The target was a bacterial DUF427 domain-containing protein. Its site was a surface of strands and loops that mixed aromatic side chains, prolines and cysteines with a few charged groups.

Target sequence: MTQGHTITIDKSGERVRVVRDGQILAESDRALVLRETGCPPRYYLPPEDVRLDLLAASDTHTHCPFKGTASYWSLPGAADLAWAYPDPKPGVAEIKDHLCFYDVEVF

Starting minibinder, 73 residues: GLSPSQRLVAILNSKPPMRDYFPAIAKDPSQKDKFLQWLKDKGIDLDKMKFKSEEDFMIKAINLYNQWKKDTN

All structures and binding outcomes described here were computed, and none was measured.

At the start, the binder's loop residues K15 and P16 lay by target Y72, while binder P16 and P17 both met target W83. Along binder helix 2, M18 touched target C64, D20 formed a salt bridge with target R42, and Y21 hydrogen-bonded to target E36 and K67. From binder helix 5, E54 hydrogen-bonded to target H63, and E55, M58 and I59 gathered around target F66. Each candidate was made from, and compared with, the best design so far, called the incumbent.

The first candidate carried K15P in the binder loop, and predicted affinity increased relative to the starting design. The lysine had rested against target T60 and Y72 and formed a salt bridge with target D80. Proline gave up that bridge and settled against target T62 and Y72. Its ring restricts the backbone, so it may have steadied the loop enough to outweigh the lost charge pair. This candidate became the incumbent.

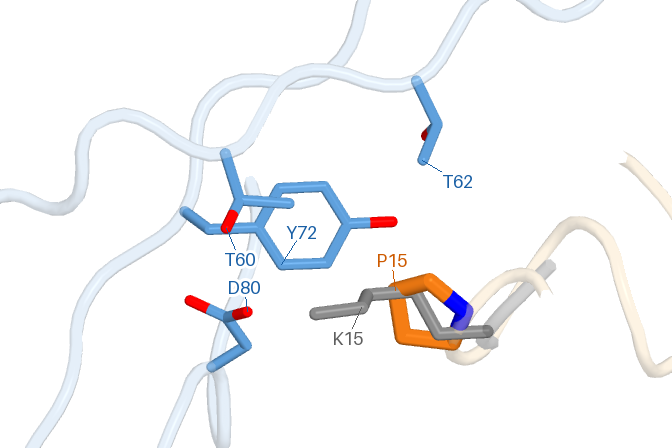
K15P is shown with target T60, T62, Y72 and D80, with the old side chain in gray, the new one in orange and target residues in blue. The close-ups each come from a single predicted structure, whose polar contacts are dashed; the description keeps to bonds found in a majority of the models.

For Y21H, in helix 2, the computed effect on binding was about null. Tyrosine had hydrogen-bonded to target E36 and K67 and touched target H5, E36, C39, C64 and F66. The smaller histidine kept only the packing against E36 and C39. The contacts did not explain why this loss cost so little, and the incumbent stayed.

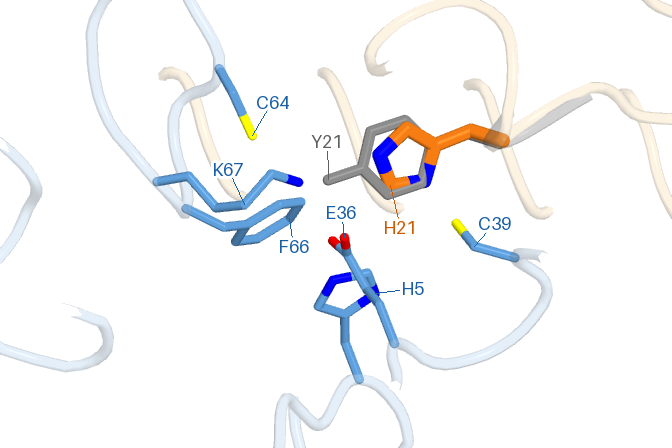
Y21H is shown among target H5, E36, C39, C64, F66 and K67.

Versus the incumbent, the D20S candidate was predicted to be the weaker binder. On helix 2, aspartate had lain against target C39 and P40 while pairing with target R42. Serine still hydrogen-bonded to the arginine but lost the packing and the negative charge, which suggested that a neutral hydrogen bond was an incomplete substitute.

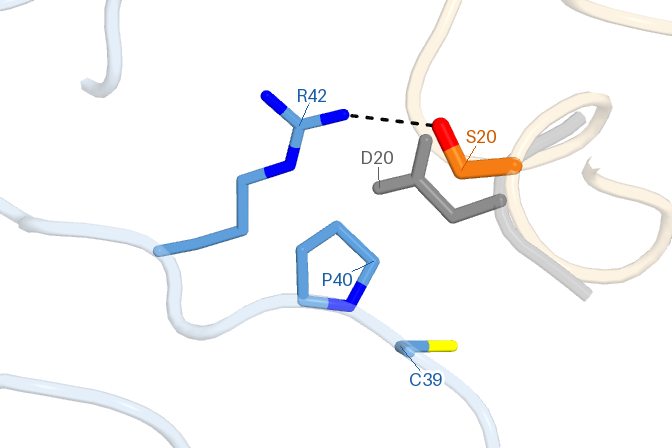
D20S is shown beside target C39, P40 and R42.

The expected effect of M18N, also in helix 2, was that binding became neither stronger nor weaker. Methionine's packing against target H63 and C64 gave way to a hydrogen bond with the H63 backbone, and binder E54 gained contact with target P65. The gains and losses may have roughly cancelled, and the edit was not kept.

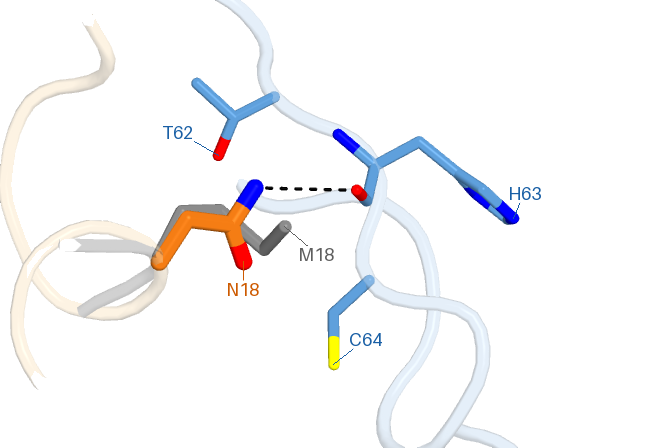
M18N is shown with target T62, H63 and C64.

With P16R in the binder loop, predicted affinity fell far below the incumbent's. Arginine preserved proline's backbone hydrogen bond to target Y72 and its contacts with target W83 and Y102. It even added a backbone hydrogen bond to Y102, while binder E55 gained a salt bridge with target K89. However, it brought a positive charge close to target R42. That repulsion, perhaps with a looser loop, probably outweighed the additions.

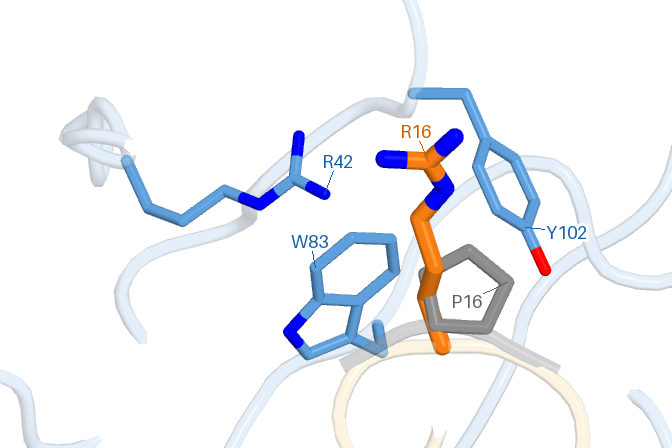
P16R is shown alongside target R42, W83 and Y102.

The modelled effect of D20G on binding was unfavorable. With no side chain, glycine only grazed target C39 and lost both the contact with target P40 and the salt bridge to target R42. Glycine also tends to destabilize helices, which may have added to the cost.

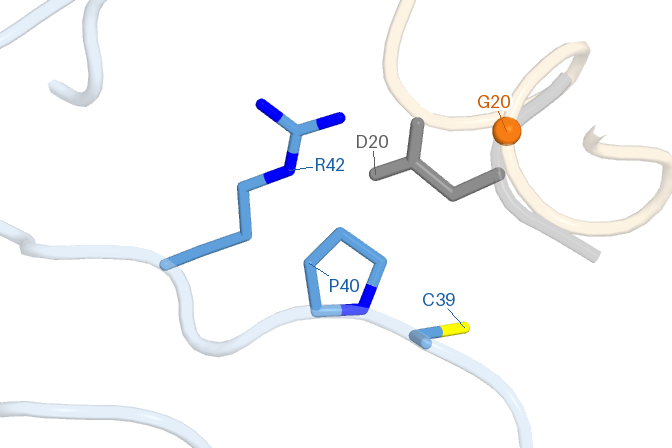
Target C39, P40 and R42 are drawn around the D20G edit.

Against the incumbent, M18Y was predicted to give a far weaker binder. Tyrosine retained methionine's contacts with target H63 and C64, reached target P65 and hydrogen-bonded to the H63 backbone. Those contacts alone did not account for the drop. Since the smaller asparagine had been tolerated, one possibility was that a bulky, rigid ring fitted poorly here.

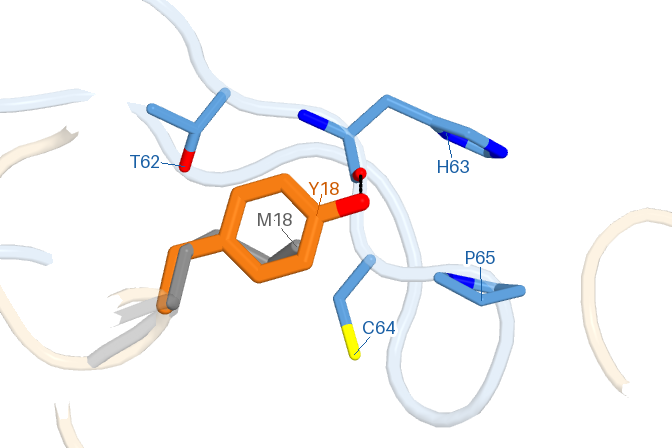
M18Y is shown next to target T62, H63, C64 and P65.

D20Q was expected to make binding much weaker. Glutamine touched target C39 and hydrogen-bonded to target R42, but lacked aspartate's salt bridge and its contact with target P40. Nearby, binder P16 lost its backbone hydrogen bond to target Y72, which binder P17 now touched. The longer, neutral side chain may therefore have disturbed the adjoining loop as well as removing the charge pair.

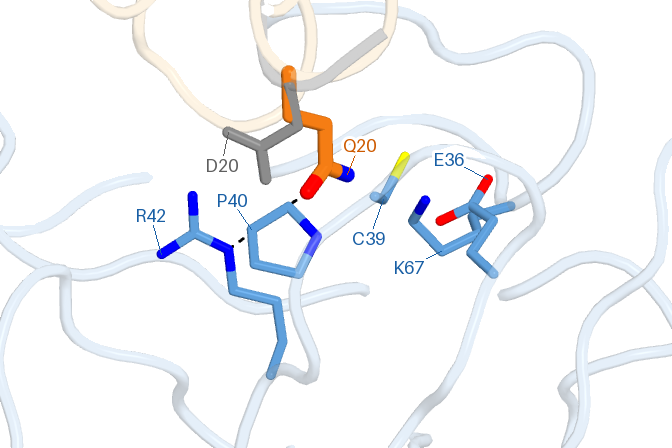
D20Q is shown among target E36, C39, P40, R42 and K67.

The next candidate carried P15H, and predicted affinity decreased relative to the incumbent. Histidine kept proline's contacts with target T62 and Y72, added target T60 and D80, and hydrogen-bonded to D80. Yet the backbone hydrogen bond from binder P16 to target Y72 again disappeared as binder P17 came against that tyrosine. The loop's shape seemed to matter more than reaching D80.

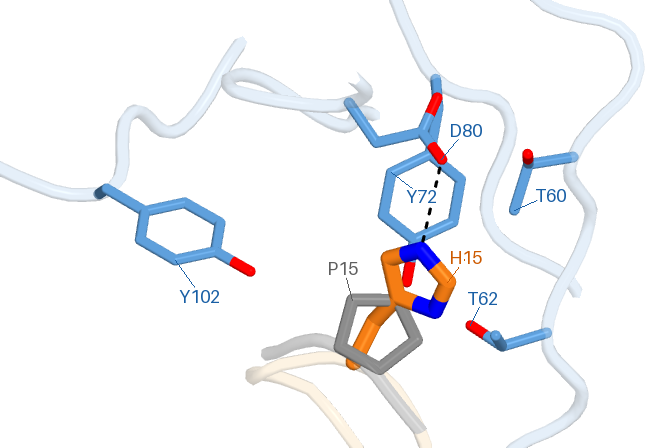
P15H is shown with target T60, T62, Y72, D80 and Y102.

For P17F, at the start of helix 2, the computed effect was strongly unfavorable. Proline had sat against target W83, whereas phenylalanine lay against target H63, C64 and P65, and the binder shifted on the target. Binder P15 lost target T62 and Y72, and binder P16 exchanged its hydrogen bond to Y72 for simple packing. Although binder R19 gained contact with target Y102, the large ring apparently could not be housed without unseating the loop.

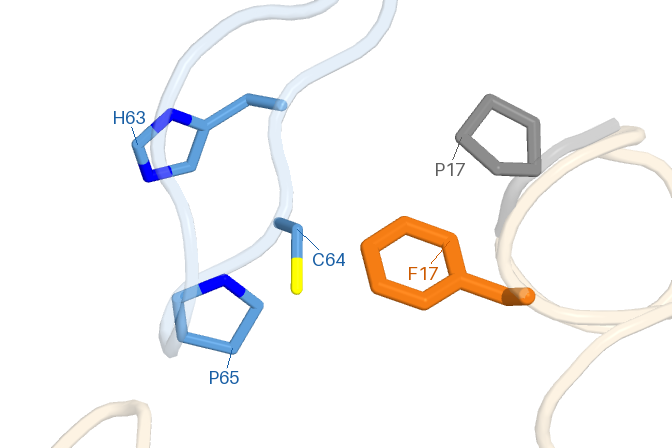
P17F is shown with target H63, C64 and P65, with the old binder laid onto the new pose.

Compared with the incumbent, the Y21M candidate was predicted to bind about equally well. Methionine touched only target H5 and C39, without tyrosine's hydrogen bonds to target E36 and K67, while binder E54 picked up target P65. Together with Y21H, this suggested that those bonds brought little net benefit, perhaps because polar groups must give up water to form them. Tyrosine was retained.

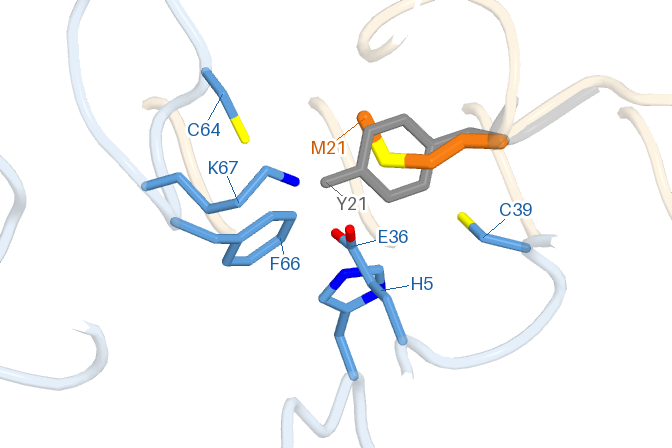
Y21M is shown with target H5, E36, C39, C64, F66 and K67.

The predicted effect of D20T was that binding became much weaker. Threonine made only glancing contact with target R42 and none with target C39 or P40. Its branching near the backbone may also have suited the helix poorly. Serine, glycine, glutamine and threonine all lacked the salt bridge and the P40 contact, making those losses a plausible shared cause.

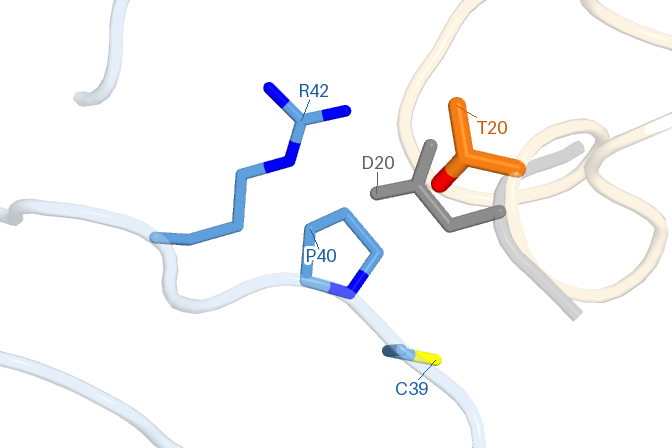
D20T is shown near target C39, P40 and R42.

With M58V in binder helix 5, modelled affinity dropped relative to the incumbent. Both side chains touched target P65 and F66, and binder E54 gained contact with P65, so the contacts offered no clear explanation. The shorter valine may have filled the space less well, or favored the helix less.

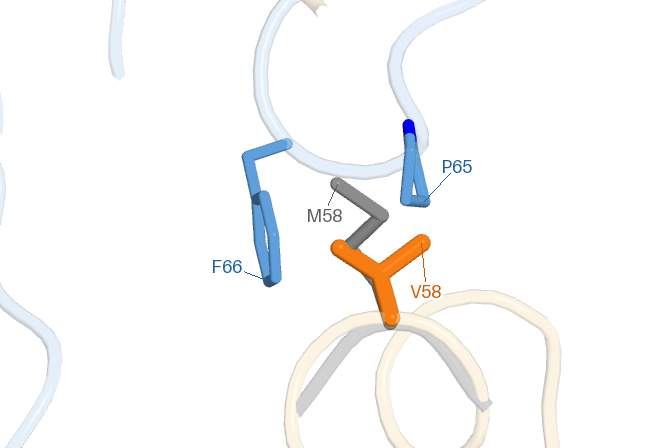
M58V is shown beside target P65 and F66.

For the neighboring edit I59L, the computed effect on binding was favorable. Isoleucine had touched target F66, and leucine kept that contact while also reaching target H5. The two are the same size, but leucine branches farther from the backbone, which plausibly let it meet both rings and sit more comfortably in helix 5. This candidate, carrying K15P and I59L, became the incumbent.

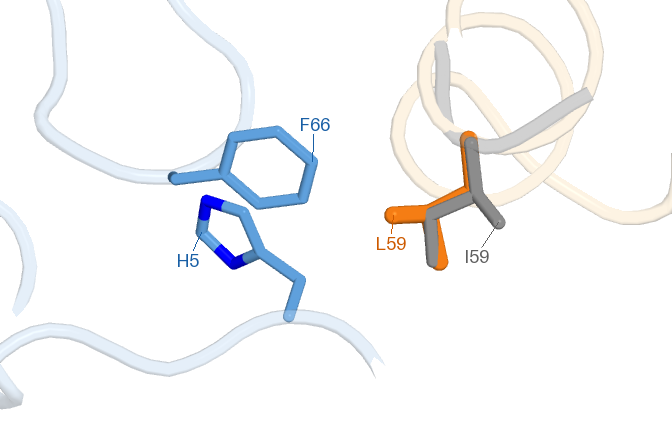
I59L is shown with target H5 and F66.

Versus this new incumbent, a candidate repeating Y21H was predicted to be about as good a binder. Histidine kept contact with target E36, C39 and F66, but lost target C64 and the hydrogen bonds to target E36 and K67. The tolerance at binder position 21 thus persisted alongside I59L, and the incumbent was unchanged.

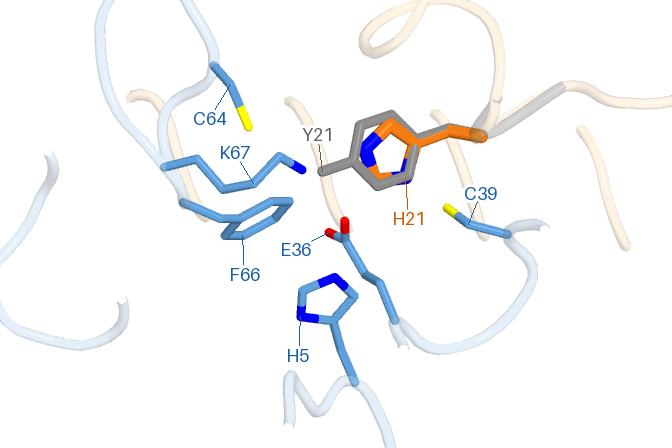
Target H5, E36, C39, C64, F66 and K67 are drawn around the Y21H edit.

M18L was expected to leave binding about where it was. In this incumbent, methionine lay against target T62, H63 and C64, and leucine kept T62 and C64. A nonpolar side chain of similar size apparently served as well, and the edit was not carried forward.

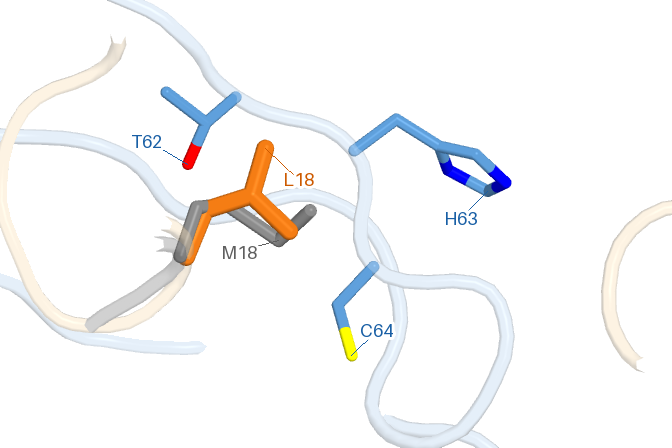
M18L is shown beside target T62, H63 and C64.

The best design overall carried K15P and I59L. It was predicted to bind far better than the starting design, and its interface was modelled with confidence.

Final sequence: GLSPSQRLVAILNSPPPMRDYFPAIAKDPSQKDKFLQWLKDKGIDLDKMKFKSEEDFMLKAINLYNQWKKDTN

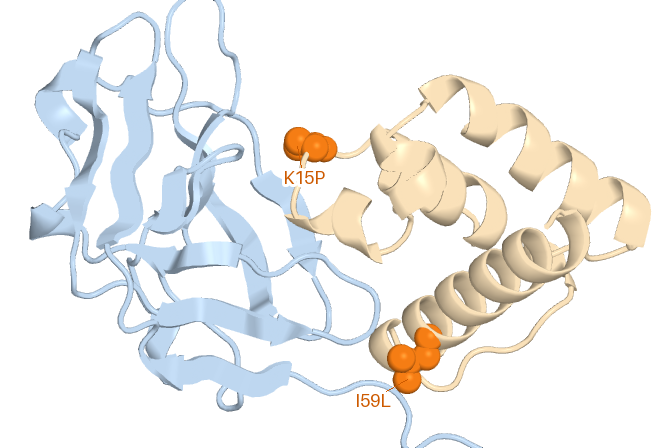
The whole final complex is shown with the target in pale blue, the binder in pale orange and the side chains changed by K15P and I59L as orange spheres.

Taken together, the predictions favored prolines at binder positions 15, 16 and 17, set against target T62, Y72, W83 and Y102 with the backbone hydrogen bond to Y72 intact. They favored aspartate at binder position 20, paired with target R42, over every neutral replacement tried. On binder helix 5 they preferred methionine at 58 and leucine at 59, nonpolar side chains covering target P65, F66 and H5. There was more freedom at binder position 18, where asparagine and leucine roughly matched methionine, and at 21, where histidine and methionine roughly matched tyrosine. The binder features they argued against were a positive charge at 16 near target R42, a bulky aromatic ring at 17 or 18, loss of the aspartate at 20, and branching close to the backbone at 58 or 59.